A phenylalanine sits at the very end of the target, a DUF4160 domain-containing protein from Streptococcus, and the starting nanobody gathers side chains from CDR1 and CDR2 around its ring. Nearby, the nanobody's framework pairs backbone to backbone with the target's first strand, while CDR3 reaches across the neighboring surface. All structures here are modeled, and the effects on binding are estimates that no experiment has tested.

Target: MPTLYLNHGLRIYINNREKGHNKPHVHVLYRDEDYSFAFDGEQLAGGKLPRKQLKEVRLYLENHQDYLNELWQSDF

Starting nanobody: QLQLVESGGGLVQAGGSMRLSCAASGSLPDPLDGWHRQAPGKQRELVAAIRGDETLYDDSVKGRFTISRDNTKNTVYLQMNSLKVEDTAVYYCAREDVYDPDAVYWGQGTQVTVSS

A model of the two together, with the target as the first chain:
Amino acid sequence: MPTLYLNHGLRIYINNREKGHNKPHVHVLYRDEDYSFAFDGEQLAGGKLPRKQLKEVRLYLENHQDYLNELWQSDF
Amino acid sequence: QLQLVESGGGLVQAGGSMRLSCAASGSLPDPLDGWHRQAPGKQRELVAAIRGDETLYDDSVKGRFTISRDNTKNTVYLQMNSLKVEDTAVYYCAREDVYDPDAVYWGQGTQVTVSS
């Protein structure tokens, strides 16, 4: 489960157990709630993330596309 | 619980090299170890990771940094070469359980300062 990003209680990570046939995505943990986003910024699961944190997540995803795809295809 | 202690940081001139160490006081059966960094006013981000024989590097450090692990010493290393001022940060090691997303253990951090 590599943690990719940590800022003021916002944690972005990849869950290794969910690779394979699933659409590539990250998990976001914020205030004990879990969310998931596709690498293009589409929210896939979870409740409503506050606007500031949503912008932060989407900016991270936008700037790390190649890295995220490499990690998703690795054996981590 | 598992404790991690970083060492090896300090001041270095641009173009120089430095090796960080992370000594662990406990074990996991299949640990994912990583080095993260946090520059002033910025977020903490993964720089390099190792699990078994697999390594991963952020694009900004590829070809310059090498992560390694010595299981007999329960220690993870980050060899940093061709250092740039932009590499200035507090470096944290982390050990994660690949089977439990809540099992993440952090060190206290070591400062690396790269001067021009």

Residues are numbered sequentially along each chain, not by an antibody scheme. Each candidate is made from the best design so far, called the reference, and compared with it.

## Candidate 1: L32V

The binder's L32, in CDR1, rests against target M1, P2 and F76, where the two ends of the target chain meet. With L32V, the binder may well bind less avidly, the prediction suggests. The variant has no reliable pose, so its contacts are unknown, and leucine stays.

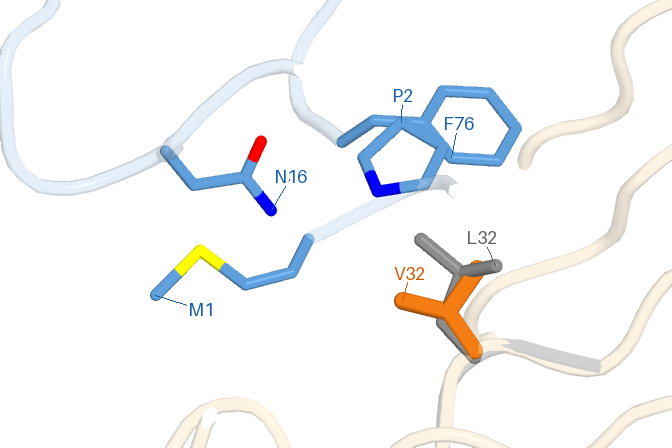
L32V overlaid on the reference pose, with the old side chain in gray, the new one in orange, and target M1, P2, N16 and F76 in blue. These views use one predicted model apiece and draw its polar contacts as dashes; the text goes by what most predictions agree on, which may be fewer bonds.

## Candidate 2: L32Q

The same leucine, lying against target M1, P2 and F76, now becomes glutamine. Taken on its own, L32Q appears to disfavor binding in the model. Again the pose is uncertain, though a polar amide is plausibly a poor match for these greasy neighbors.

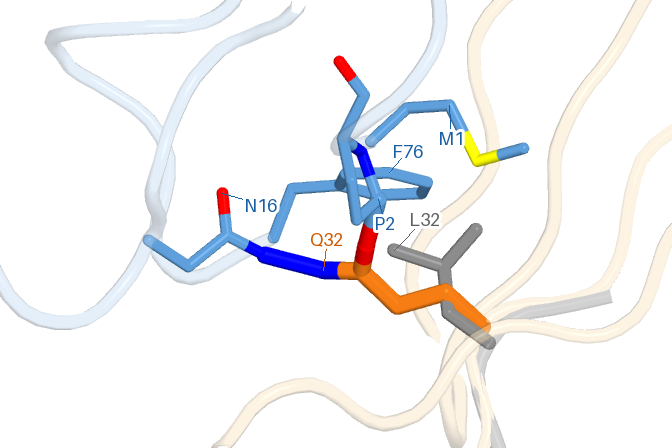
L32Q beside target M1, P2, N16 and F76.

## Candidate 3: L56F

In CDR2, the binder's L56 touches Y67, E70 and L71 on a target helix, along with F76. Applied to this binder, L56F is predicted to be strongly detrimental to binding. No dependable pose emerges, but the rigid ring may be too bulky for the space between the helix and F76.

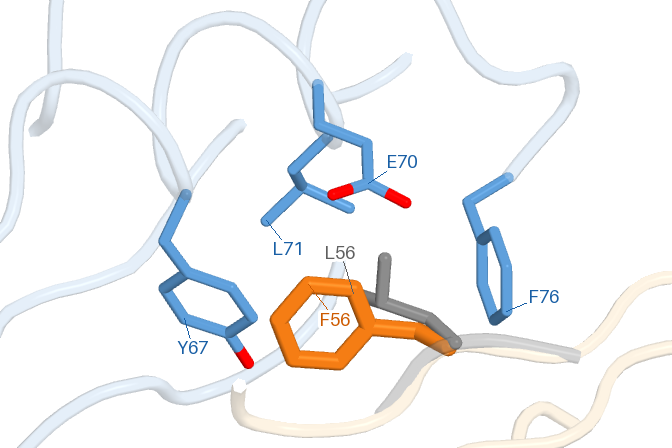
L56F overlaid on the reference pose, with target Y67, E70, L71 and F76.

## Candidate 4: L56I

This mutation swaps the leucine touching target Y67, E70, L71 and F76 for its isomer. With L56I, the binder is expected to hold the target more avidly, and this becomes the reference.

Isoleucine stays against E70, L71 and F76 but leaves Y67. Since it gains no partner, the advantage may lie in shape: branching closer to the backbone could fit the same hydrophobic volume more comfortably.

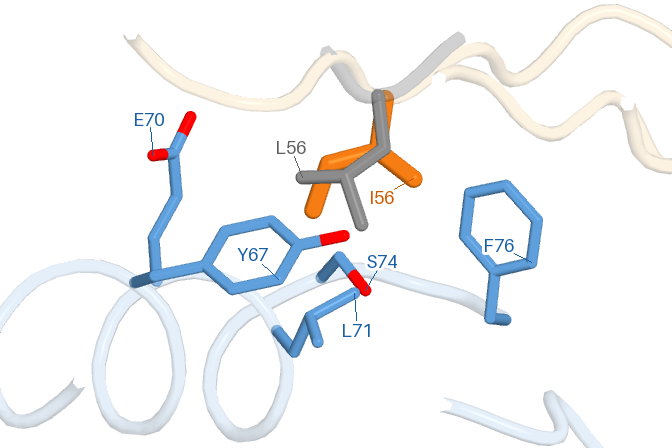
L56I among target Y67, E70, L71, S74 and F76.

## Candidate 5: L32V

With I56 in place, the binder's L32 still contacts target M1, P2 and F76. Taken on its own, L32V appears to weaken predicted binding, and it is dropped.

Valine keeps P2 and F76 but no longer reaches M1, and the binder's P101 loses M1 too. Looser packing around that methionine may outweigh a new hydrogen bond from binder R51 to the backbone of target D75.

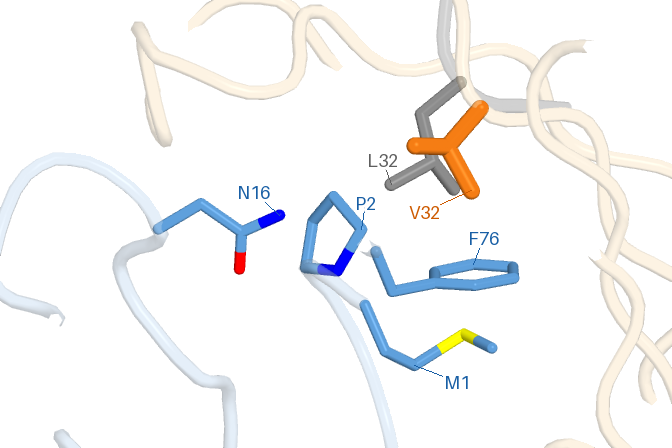
L32V near target M1, P2, N16 and F76.

## Candidate 6: D58V

The binder's D58, in CDR2, only grazes target Y67. Applied to this reference, D58V is predicted to be about neutral for binding. Valine does settle against Y67, but a contact at the rim of the interface seems to add little, and D58 stays.

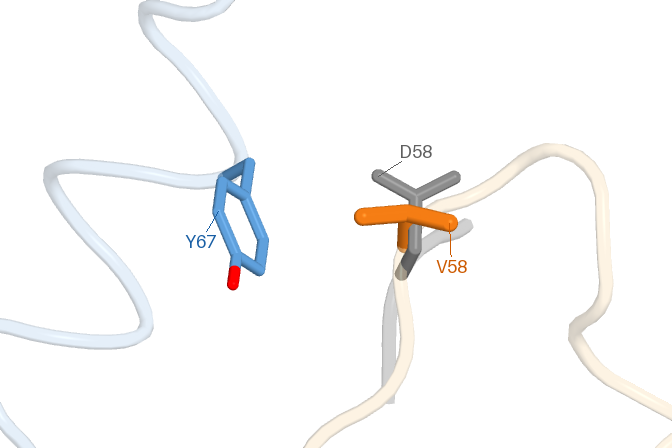
D58V next to target Y67.

## Candidate 7: E54D

The binder's E54, also in CDR2, lies against target D75 and F76, bringing its negative charge close to that of D75. With E54D, the model suggests the binder may well bind less avidly.

Aspartate keeps F76 and remains near the charge of D75, but no longer packs against that residue. Elsewhere, binder R51 gains a hydrogen bond to the D75 backbone, binder D59 moves away from target E70, and binder W106 loses target L6. The shorter acid probably gives up packing without relieving the repulsion from D75.

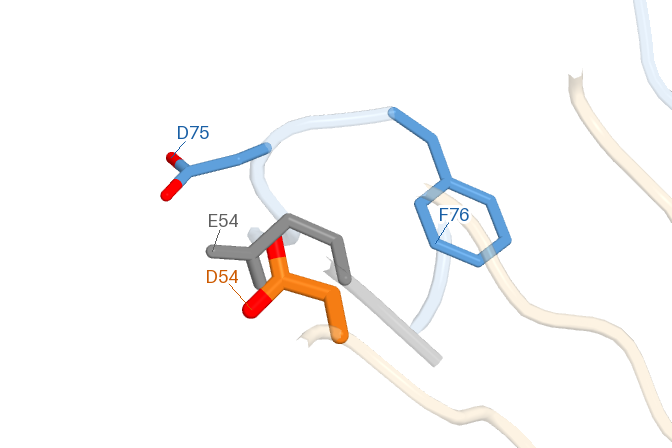
E54D beside target D75 and F76.

## Candidate 8: L32V and P101V

The binder's L32 touches target M1, P2 and F76. Its P101, in CDR3, sits against target M1 and Y13 and hydrogen bonds through its backbone to R11. Taken together, L32V and P101V appear to disfavor binding sharply in the model.

There is no trustworthy pose to inspect. Removing proline may loosen CDR3, but L32V is already unfavorable in this reference, so the loss cannot be assigned to P101V alone.

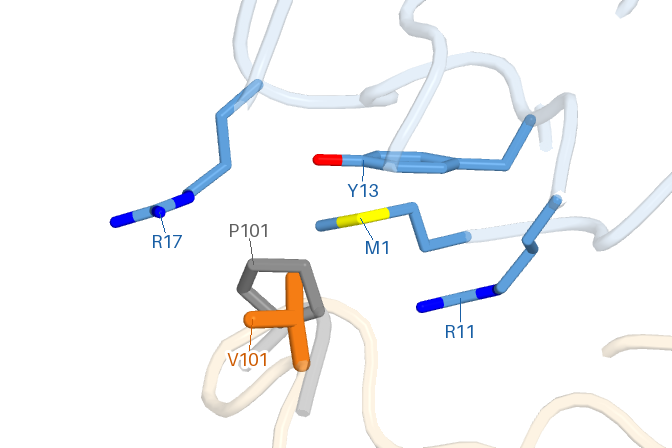
P101V overlaid on the reference pose, with target M1, R11, Y13 and R17.

## Candidate 9: I56L and Y99N

The binder's I56 contacts target E70, L71 and F76, while its Y99, in CDR3, leans on target R17. Applied as a pair, I56L and Y99N are predicted to be detrimental to binding.

Leucine touches Y67, L71 and F76, and asparagine stays against R17 and adds a hydrogen bond to it. Binder E96 loses its packing with target T3. Undoing L56I could account for the decline, which leaves the effect of Y99N unclear.

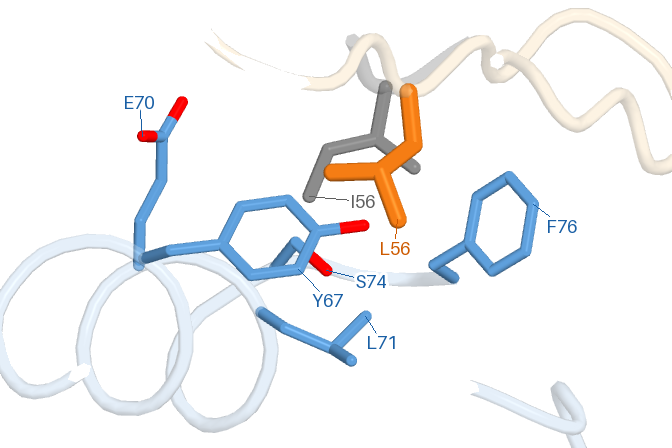
I56L among target Y67, E70, L71, S74 and F76.

## Candidate 10: E54M and D102Y

The binder's E54 lies against target F76 and the like-charged D75, whereas its D102, in CDR3, has no consistent partner. With E54M and D102Y, the binder is predicted to bind more avidly, and both join I56 in the reference.

Methionine keeps the contacts with D75 and F76 without carrying a charge. Tyrosine reaches target L29 and hydrogen bonds to D34. Relief of repulsion and a new foothold are both plausible gains, and this candidate cannot separate them.

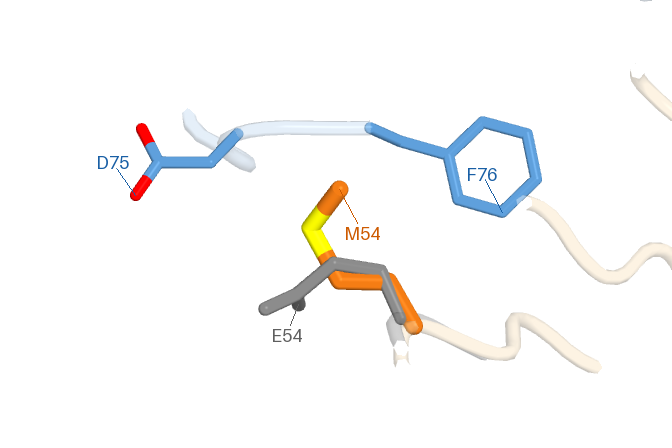
E54M beside target D75 and F76.

## Candidate 11: R51H

The binder's R51, in CDR2, lies against target F76 and hydrogen bonds to its backbone. Taken on its own, R51H appears to cost a great deal of predicted affinity.

Histidine still touches F76 but lacks the hydrogen bond. Shorter and mostly uncharged, it is probably a poor substitute for arginine beside the acidic end of the target chain.

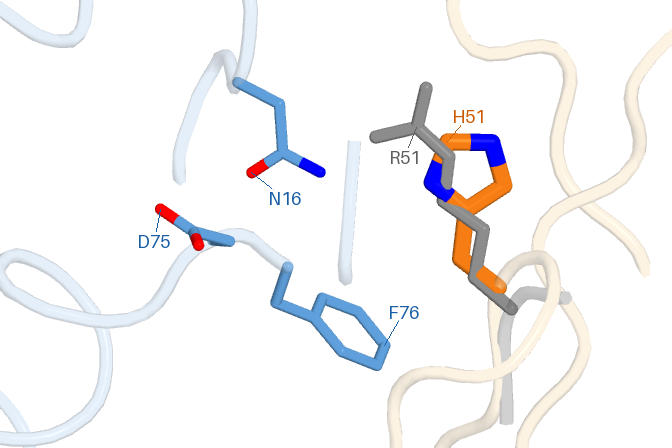
R51H near target N16, D75 and F76.

## Candidate 12: M54E and I56L

In the reference, M54 touches target D75 and F76, and I56 touches target L71 and F76. Applied to this binder, M54E and I56L are predicted to be highly detrimental to binding.

Glutamate keeps F76 but brings a negative charge back beside D75, while leucine contacts Y67, E70, L71 and F76. Leucine's longer list of neighbors does not seem to mean a better fit. Both reversions may contribute, and retaining Y102 does not make up for them.

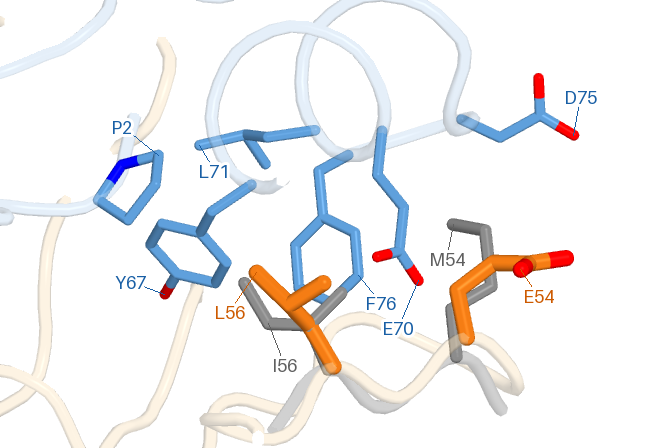
I56L and M54E with target P2, Y67, E70, L71, D75 and F76.

## Candidate 13: L32V

The binder's L32 still rests on target M1, P2 and F76, now in a reference carrying M54, I56 and Y102. With L32V, this binder may well bind more avidly, according to the model, and valine is carried forward.

Here valine keeps P2, F76 and also M1, which it loses in candidate 5. Perhaps M54 and Y102 seat the binder so that a smaller side chain suffices, though the contacts do not explain why valine should beat leucine. A mutation's predicted effect can reverse when other positions change.

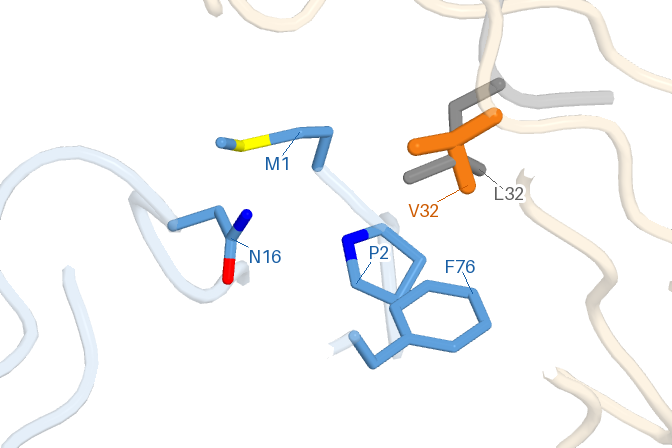
L32V with target M1, P2, N16 and F76.

## Candidate 14: E96A

The binder's E96, in CDR3, nestles against target M1, P2 and T3. It hydrogen bonds to both the backbone and side chain of T3 and forms a salt bridge with target R11. Taken on its own, E96A appears to undermine modeled binding severely.

Alanine makes no lasting contact with the target. The likely cause is the loss of that whole network, for which a methyl group has neither the reach nor the charge.

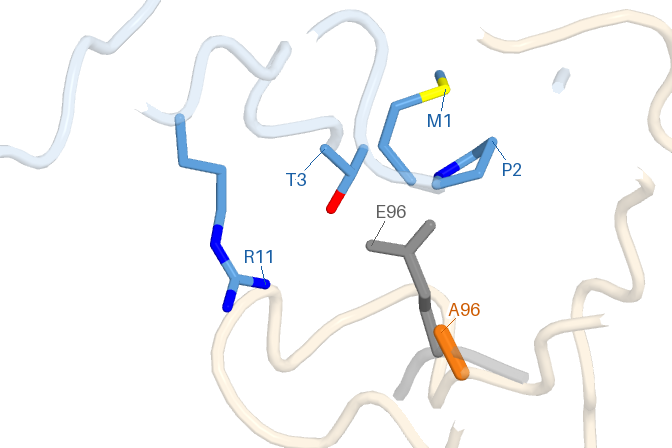
E96A near target M1, P2, T3 and R11.

## Candidate 15: R51L

In the current reference, R51 touches target F76 without the earlier hydrogen bond. Applied to this binder, R51L is predicted to be very damaging to binding.

The variant cannot be placed with confidence. Because arginine matters even without that bond, its length or positive charge may be what both leucine and histidine fail to supply.

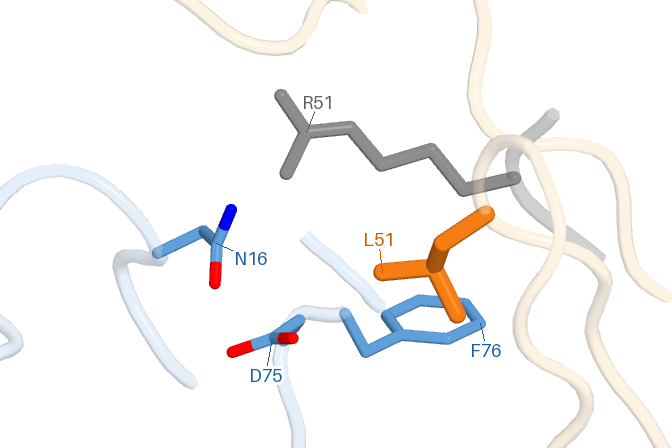
R51L overlaid on the reference pose, with target N16, D75 and F76.

## Candidate 16: Y102N

The binder's Y102 rests on target L29 and hydrogen bonds to D34. With Y102N, the binder is expected to bind less avidly, so tyrosine stays.

Asparagine finds no stable partner, probably because it is too short to span the gap. This supports a contribution from tyrosine itself in candidate 10.

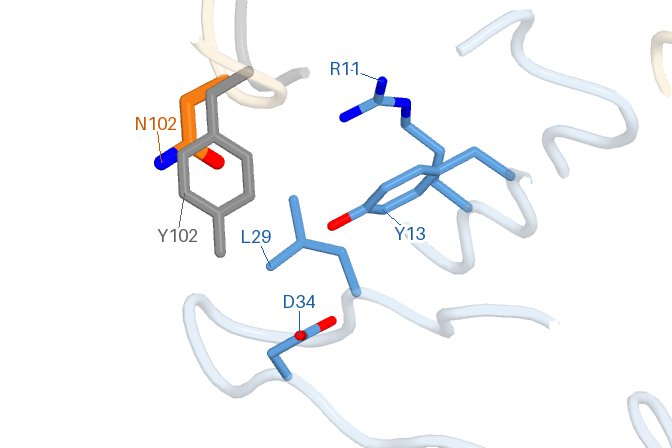
Y102N near target R11, Y13, L29 and D34.

## What the target wants

The best design is candidate 13, which carries L32V, E54M, L56I and D102Y. Its interface is modeled with confidence, and it is predicted to bind far better than the start.

Its sequence: QLQLVESGGGLVQAGGSMRLSCAASGSLPDPVDGWHRQAPGKQRELVAAIRGDMTIYDDSVKGRFTISRDNTKNTVYLQMNSLKVEDTAVYYCAREDVYDPYAVYWGQGTQVTVSS

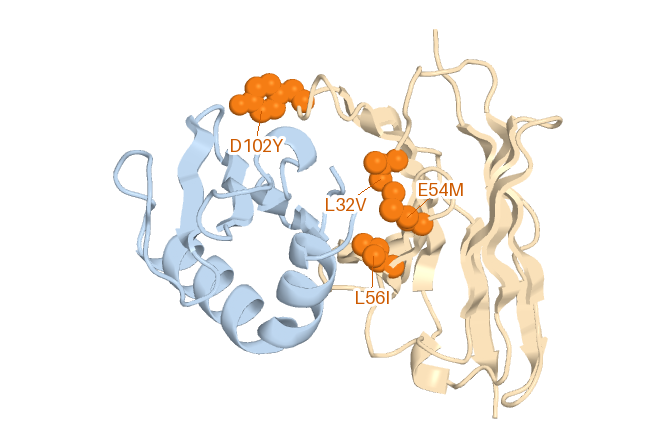
The whole final complex, with the target in pale blue, the binder in pale orange, and side chains that differ from the start as orange spheres.

The predictions favor a closely fitted cradle for target F76, built from binder V32, A49, R51, M54 and I56. Position 51 does best with long, positive arginine, and position 56 prefers isoleucine to leucine. Uncharged methionine appears to suit position 54 beside target D75, though it is never tested alone. Position 32 favors an aliphatic side chain, with valine ahead only once M54 and Y102 are present.

In CDR3, the predictions favor glutamate at 96 to engage target T3 and R11, tyrosine at 102 to reach target L29 and D34, and probably proline at 101. The binder's R44 and L46 pair with the backbone of target L6 and L4, and its K62 forms a salt bridge with target E70, but no candidate probes these framework contacts.

The models argue against an aromatic ring at 56, glutamine at 32, an acid at 54 (especially a short one), and shorter replacements at 51, 96 or 102.